# Reading an antibody interface with ribosomal protein bS16

The target is small ribosomal subunit protein bS16: MVVIRLARFGRKKRPFYRIVVTDSRKRRDSGWIESIGYYNPLTDPVTVKIDEERLNYWLGVGAKMSERVKKLSGK

The starting antibody Fv, numbered sequentially along its heavy (H:) and light (L:) chains, with target residues left unprefixed: VH: QVQLVQSGAEVKKPGSSVKVSCKASGGNFGQYAFSWVRQAPGQGLEWMGRIIPVFDIINYAQKFQGRVTITADESTSTAYMELSSLRSEDTAVYYCASNPIVNTPDRSALGIWGQGTMVTVSS VL: DIQMTQSPSSLSASVGDRVTITCRASQGIRRYLAWYQQKPGKAPKLLIYDASKLQTGVPSRFSGSGSGTDFTFTISSLQPEDIATYYCQQANSDLPTFGGGTKVEIK

Here is the predicted structure of the unmutated complex.
Amino acid sequence: MVVIRLARFGRKKRPFYRIVVTDSRKRRDSGWIESIGYYNPLTDPVTVKIDEERLNYWLGVGAKMSERVKKLSGK
Amino acid sequence: QVQLVQSGAEVKKPGSSVKVSCKASGGNFGQYAFSWVRQAPGQGLEWMGRIIPVFDIINYAQKFQGRVTITADESTSTAYMELSSLRSEDTAVYYCASNPIVNTPDRSALGIWGQGTMVTVSS
Amino acid sequence: DIQMTQSPSSLSASVGDRVTITCRASQGIRRYLAWYQQKPGKAPKLLIYDASKLQTGVPSRFSGSGSGTDFTFTISSLQPEDIATYYCQQANSDLPTFGGGTKVEIK
Repeated sequence: MVVIRLARFGRKKRPFYRIVVTDSRKRRDSGWIESIGYYNPLTDPVTVKIDEERLNYWLGVGAKMSERVKKLSGK
Repeated sequence: QVQLVQSGAEVKKPGSSVKVSCKASGGNFGQYAFSWVRQAPGQGLEWMGRIIPVFDIINYAQKFQGRVTITADESTSTAYMELSSLRSEDTAVYYCASNPIVNTPDRSALGIWGQGTMVTVSS
Repeated sequence: DIQMTQSPSSLSASVGDRVTITCRASQGIRRYLAWYQQKPGKAPKLLIYDASKLQTGVPSRFSGSGSGTDFTFTISSLQPEDIATYYCQQANSDLPTFGGGTKVEIK
């Protein structure tokens, strides 16, 4: 199953998140299919970017969103 | 666009607390930040704090730290502000305001405002 | 906190006059400054964001300029419906602050 979720990157105490398309059957650290956005909690105010075109493509082919991605996308 | 409707006016005694609600409709609650701004009679605007519900990020102005609690209930699309240990100088109109947080260039500019809630603190 | 010093605190002008209000930040805020109009008994209304960008539906007689610490708000030709108090607000941090306001009246 293809899922769209936040994935944590960055160093300890310097978090950065990517919004990634991944296969839920694979290990968390085995990679992702595509990065379609990001969340930077360290900017003031925080920065959230979502590539709407890529989001809509993956939703159109049956990808599922995590709850947080649903809230951020408004879908 | 999101619309904000606030709870009704309140009269409180010194030492008590007040909790004002701000119901958001017509938009996707998780895409917005919600701020509280007050205005005493004849005075200017005073920013109190903000919540970003999707990340549970809360910031308070130093003046109100320890007396203000800002929360949100995503299931009802409602933000709340509670001010404790009320004094007569807390008499003011309390506004909620919001701004989008996703794909926005306009960092914290408050484009959407509730109608205001008058809170009167008197003995 | 970033302090915003707004001047003048009040002014009177005639219909058709050019009105200028200034706002100074206690430290650099780049272009992250907003201007609001508030009429008596009403919530504030956002007019300008990012120092110079007009919010949708705002008449073009309103404008803003500046960056860093010094900002200017201008009404090119004052109209009777522009009687209001105007506020600047820095939006550069997660602790926004407002200027003290400028009350604009018609002579």

Nothing here is measured in the laboratory: all structures and effects on binding are computed predictions.

## CDR-H2 and CDR-H3

Problem: Can leucine replace an aromatic ring in CDR-H2, as in H:F55L?

Solution: This candidate is predicted to bind worse than the baseline, our starting design. H:F55 rests against the target's Y39, V48, R68 and L72, whereas leucine cannot be placed reliably. A smaller side chain probably covers this largely hydrophobic patch less well.

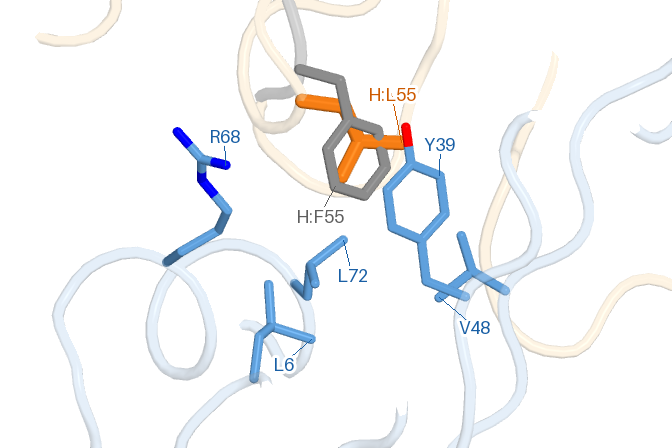
H:F55L near target L6, Y39, V48, R68 and L72, with the old side chain gray, the new one orange and target residues blue. In every panel, a dashed line is a polar contact in that particular model; the text goes by what most predictions agree on, which may be fewer bonds.

Problem: What about a larger ring, with H:F55W?

Solution: The modelled interaction gets much weaker. No dependable arrangement replaces the phenylalanine's packing, suggesting that tryptophan is too bulky for the space.

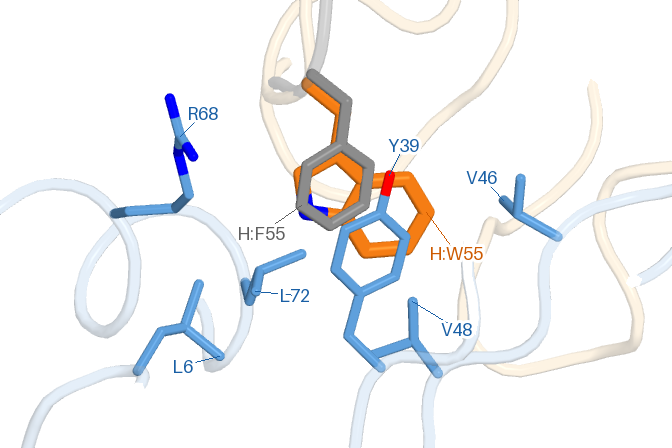
H:F55W laid onto the earlier pose, with target L6, Y39, V46, V48, R68 and L72.

Problem: In CDR-H3, what follows from H:I101M?

Solution: Predicted binding is far worse. Isoleucine only grazes V48, and methionine's position is uncertain. So slight a contact explains little, though the branched isoleucine may help shape the loop.

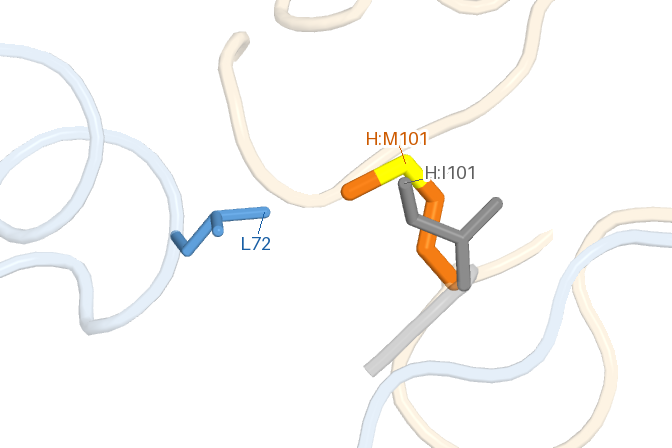
H:I101M overlaid on the earlier pose, with target L72.

## CDR-L3

Problem: What does a negative charge do, introduced by L:N92D?

Solution: The modelled interaction is essentially unchanged, and the baseline stays. Asparagine brushes D44, while aspartate keeps no regular contact, so there seems little to lose.

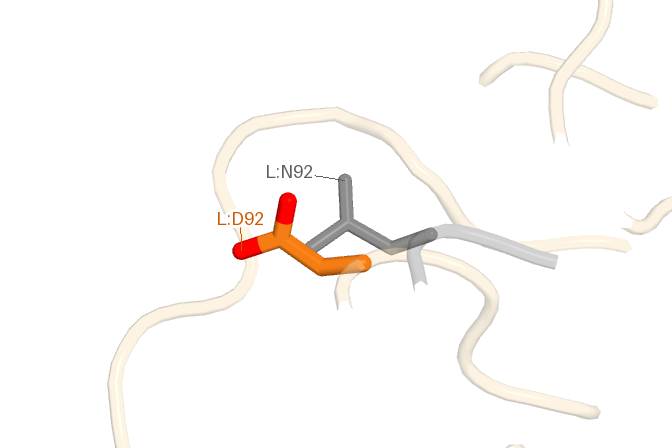
L:N92D, with no target residue close enough to draw.

Problem: Next door, how does L:S93F fare?

Solution: It is predicted to bind worse. Serine lies just within reach of D44, and phenylalanine finds no clear placement. A large nonpolar ring is plausibly a poor neighbour for that acidic residue.

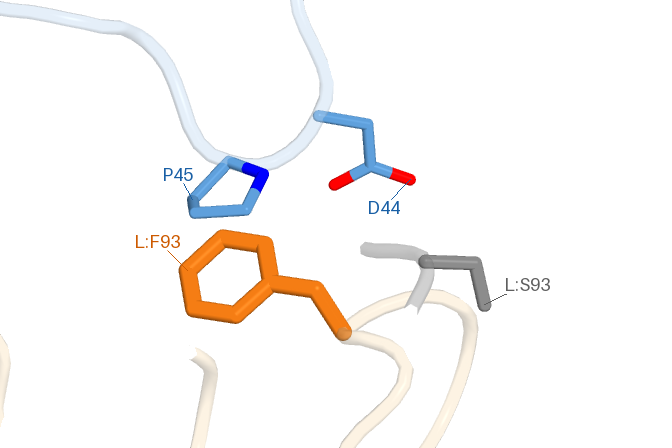
L:S93F beside target D44 and P45.

## CDR-H1 and CDR-H2

Problem: What happens when H:G30T adds a side chain to CDR-H1?

Solution: The modelled interaction weakens sharply. Glycine skims K71 and L72, and the threonine variant has no trustworthy pose. Threonine may crowd this target helix or resist a backbone bend that glycine allows.

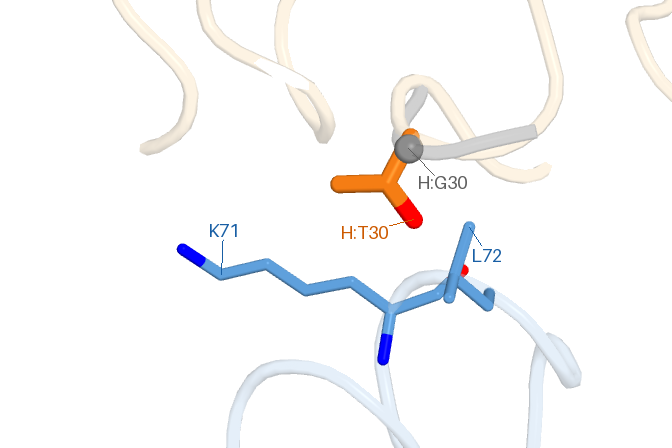
H:G30T laid onto the earlier pose, with target K71 and L72.

Problem: How much does one hydroxyl matter, in H:F55Y?

Solution: This candidate is predicted to bind far worse. Tyrosine cannot be confidently seated where phenylalanine meets Y39, V48, R68 and L72, perhaps because burying its hydroxyl is costly. Taken with leucine and tryptophan, this suggests a patch that prefers a nonpolar ring of phenylalanine's size.

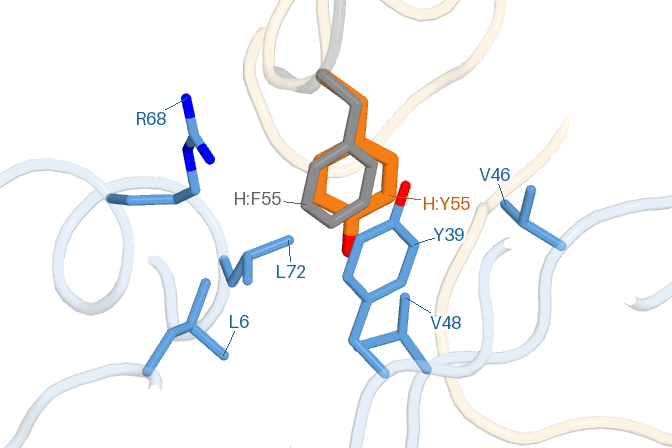
H:F55Y overlaid on the earlier pose, with target L6, Y39, V46, V48, R68 and L72.

Problem: What comes of trading an amide for a hydrocarbon, with H:Q31L?

Solution: The modelled interaction becomes much weaker. This CDR-H1 glutamine lies against L72 and hydrogen-bonds to the backbone of L72 and S73. Leucine's placement is unresolved, and its side chain cannot form hydrogen bonds, which likely accounts for the loss.

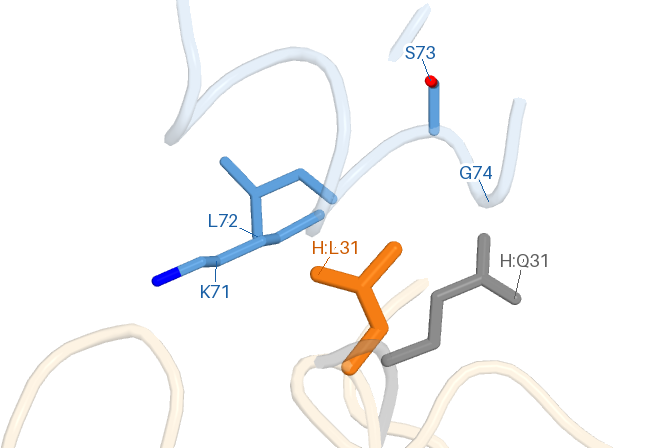
H:Q31L laid onto the earlier pose, with target K71, L72, S73 and G74.

## CDR-H3 and CDR-H2

Problem: Does histidine suit CDR-H3, in H:R107H?

Solution: Predicted binding gets worse. Arginine leans on P45, while histidine has no well-defined position. The shorter, mostly neutral side chain may lack the reach or charge that suits this target loop, which also carries D44.

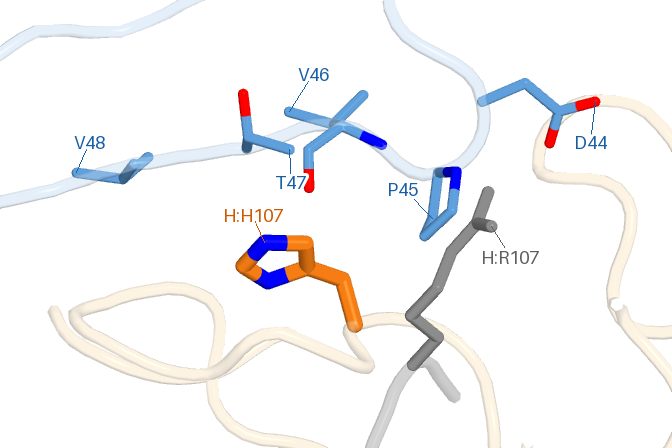
H:R107H with target D44, P45, V46, T47 and V48.

Problem: What if H:S108G removes the neighbouring side chain?

Solution: The candidate is predicted to bind far better and becomes the baseline. Serine grazes P45 and glycine grazes V46, so the main changes lie elsewhere. H:I57 now meets Y39, and H:I101 gains packing against V46 and a backbone-to-backbone hydrogen bond with V48.

In exchange, H:F55 leaves R68, H:V102 leaves V48, and L:D94 loses its backbone hydrogen bond to D44. Glycine's flexibility may let CDR-H3 align more closely with the target backbone.

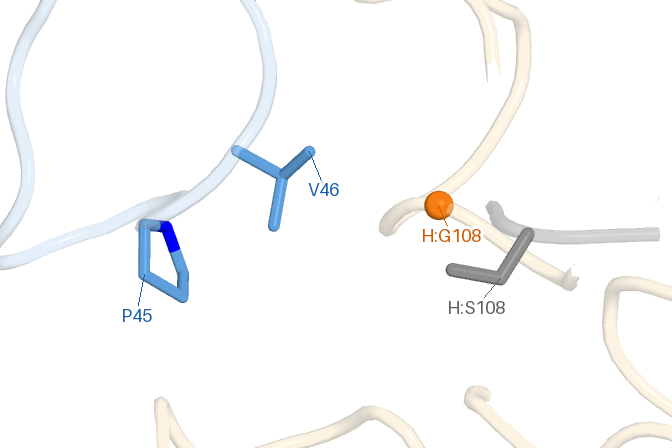
H:S108G beside target P45 and V46.

Problem: With H:G108 carried forward, what does H:I52T do in CDR-H2?

Solution: The modelled interaction gets weaker. Isoleucine lightly touches Y39, P45 and V46, but threonine holds no lasting contact. Packing of H:I57 on Y39 and H:I101 on V46 also disappears.

H:F55 regains R68, H:V102 regains V48, and the H:V54 backbone hydrogen-bonds to R68, evidently without making up the difference. The nonpolar bulk of H:I52 may support its neighbours' packing.

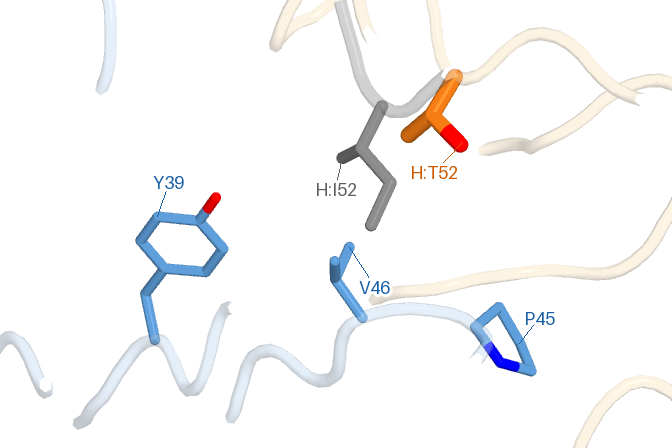
H:I52T with target Y39, P45 and V46.

## CDR-L3 and CDR-H3

Problem: What is the effect of stiffening CDR-L3 with L:L95P?

Solution: This candidate is predicted to bind worse. Neither residue engages the target steadily, so the effect is probably indirect. H:I57 again loses Y39 and H:I101 loses V46, while H:F55 picks up R68, H:V102 meets V48 and H:N103 meets K49. Proline may shift how the light chain supports the heavy loops.

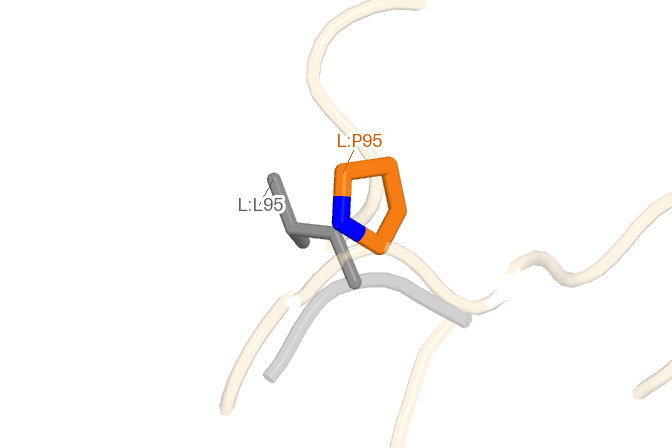
L:L95P with the old binder laid onto the new pose and no target residue close enough to draw.

Problem: How does L:N92D behave on the baseline containing H:G108?

Solution: Here the modelled interaction weakens. Asparagine has no persistent contact, whereas aspartate brushes D44, and L:D94 also comes near that like charge. H:I57 loses Y39, and H:I101 loses both its V46 packing and its V48 hydrogen bond, although H:F55 and H:V102 recover R68 and V48, respectively. Charge repulsion may disturb this particular arrangement.

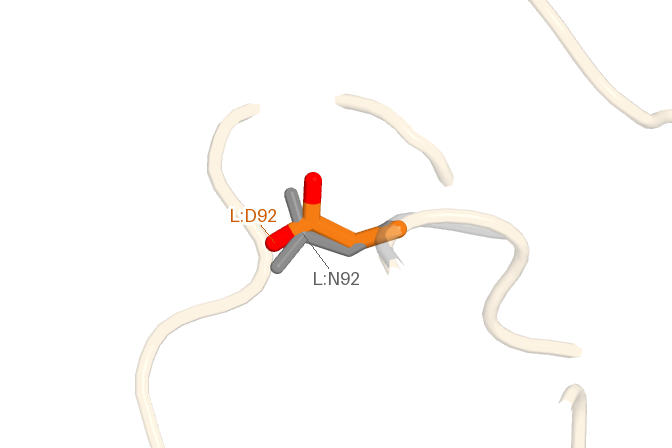
L:N92D with the old binder laid onto the new pose and no target residue within drawing range.

Problem: Back in CDR-H3, what does a hydroxyl change in H:A109S?

Solution: The modelled interaction gets stronger, making this the new baseline. Neither alanine nor serine keeps a target contact, but H:F55 now reaches L6 on the target and L:D94 forms a salt bridge with R14. Serine may subtly reposition the loop, though the contacts do not show how.

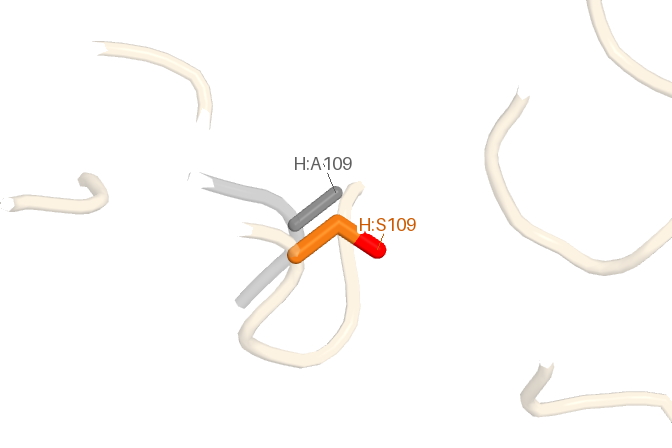
H:A109S, with no target residue near enough to show.

Problem: With both H:G108 and H:S109 present, what does L:N92D do?

Solution: Predicted binding is about the same, so the edit is not kept. Both residues only skim P45. H:R107 gains packing against D44 and a hydrogen bond to the T43 backbone, with no evident net benefit. The effect of this edit appears to depend on the surrounding loops.

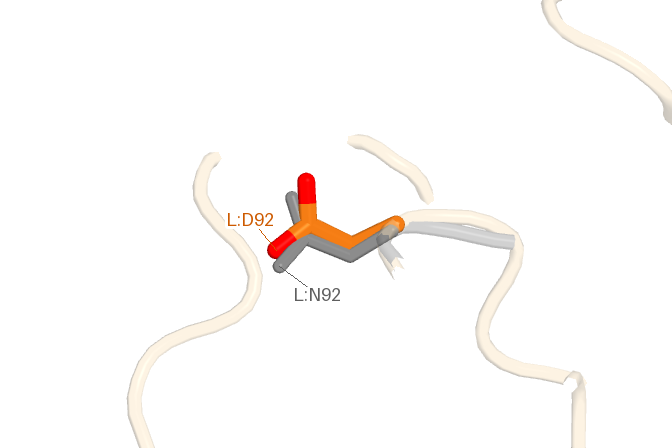
L:N92D, with no target residue close enough to appear.

Problem: How does swapping a hydroxyl for a methyl, H:T104V, affect CDR-H3?

Solution: The candidate is predicted to bind much worse. Threonine makes glancing contact with T47 and K49, and valine cannot be positioned with confidence. Those contacts hardly explain so large a drop, but the hydroxyl may stabilize the loop itself.

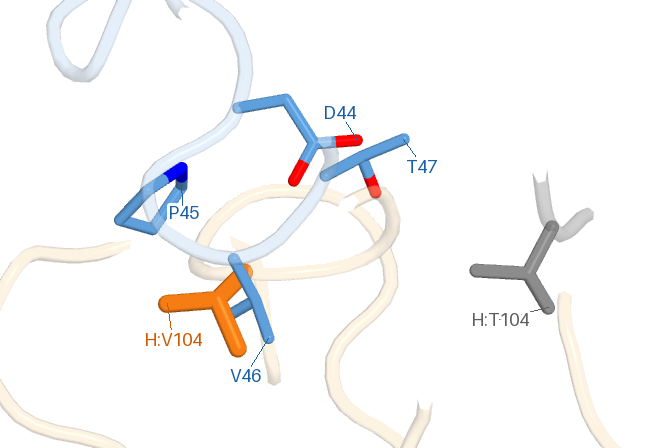
H:T104V overlaid on the earlier pose, with target D44, P45, V46 and T47.

## The whole interface

The best design combines H:S108G and H:A109S. It is predicted to bind far better than the start, and its interface is modelled with moderate confidence.

Its sequence: VH: QVQLVQSGAEVKKPGSSVKVSCKASGGNFGQYAFSWVRQAPGQGLEWMGRIIPVFDIINYAQKFQGRVTITADESTSTAYMELSSLRSEDTAVYYCASNPIVNTPDRGSLGIWGQGTMVTVSS VL: DIQMTQSPSSLSASVGDRVTITCRASQGIRRYLAWYQQKPGKAPKLLIYDASKLQTGVPSRFSGSGSGTDFTFTISSLQPEDIATYYCQQANSDLPTFGGGTKVEIK

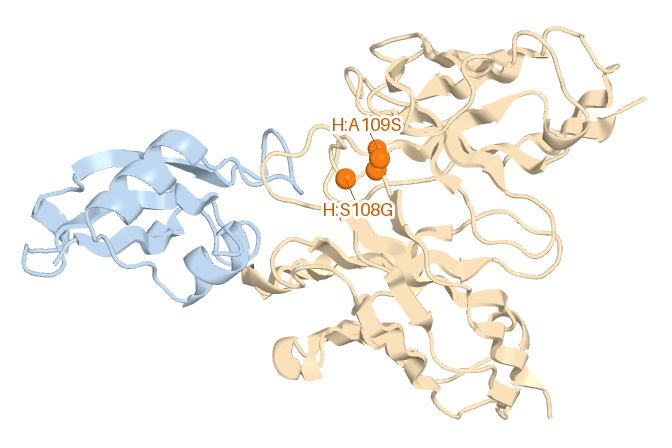
The final complex, with the target pale blue, the binder pale orange and the changes H:S108G and H:A109S as orange spheres.

What does bS16 want from a binder? The predictions favor phenylalanine at H:55, against the target's L6, Y17, Y39, V48 and L72, accompanied by nonpolar H:I52, H:V54 and H:I57. They favor a CDR-H3 whose backbone pairs with V48 through H:I101 and H:N103, with H:V102 against I50 and L72. Glycine at H:108 and serine at H:109 seem to help indirectly.

Around this core, the predictions favor polar partners: H:Q31 for the backbone of L72 and S73, and salt bridges from H:E74 to K71, H:R107 to D44 and L:D94 to R14.

They argue against resizing H:F55 or making it polar, adding bulk at H:G30 or L:S93, and removing the polar groups of H:Q31 or H:T104. Histidine at H:107 is also disfavored, and aspartate at L:92 brings no predicted gain. Even residues with little or no contact when edited, such as H:I52, H:I101 and L:L95, are preferred over the replacements tried.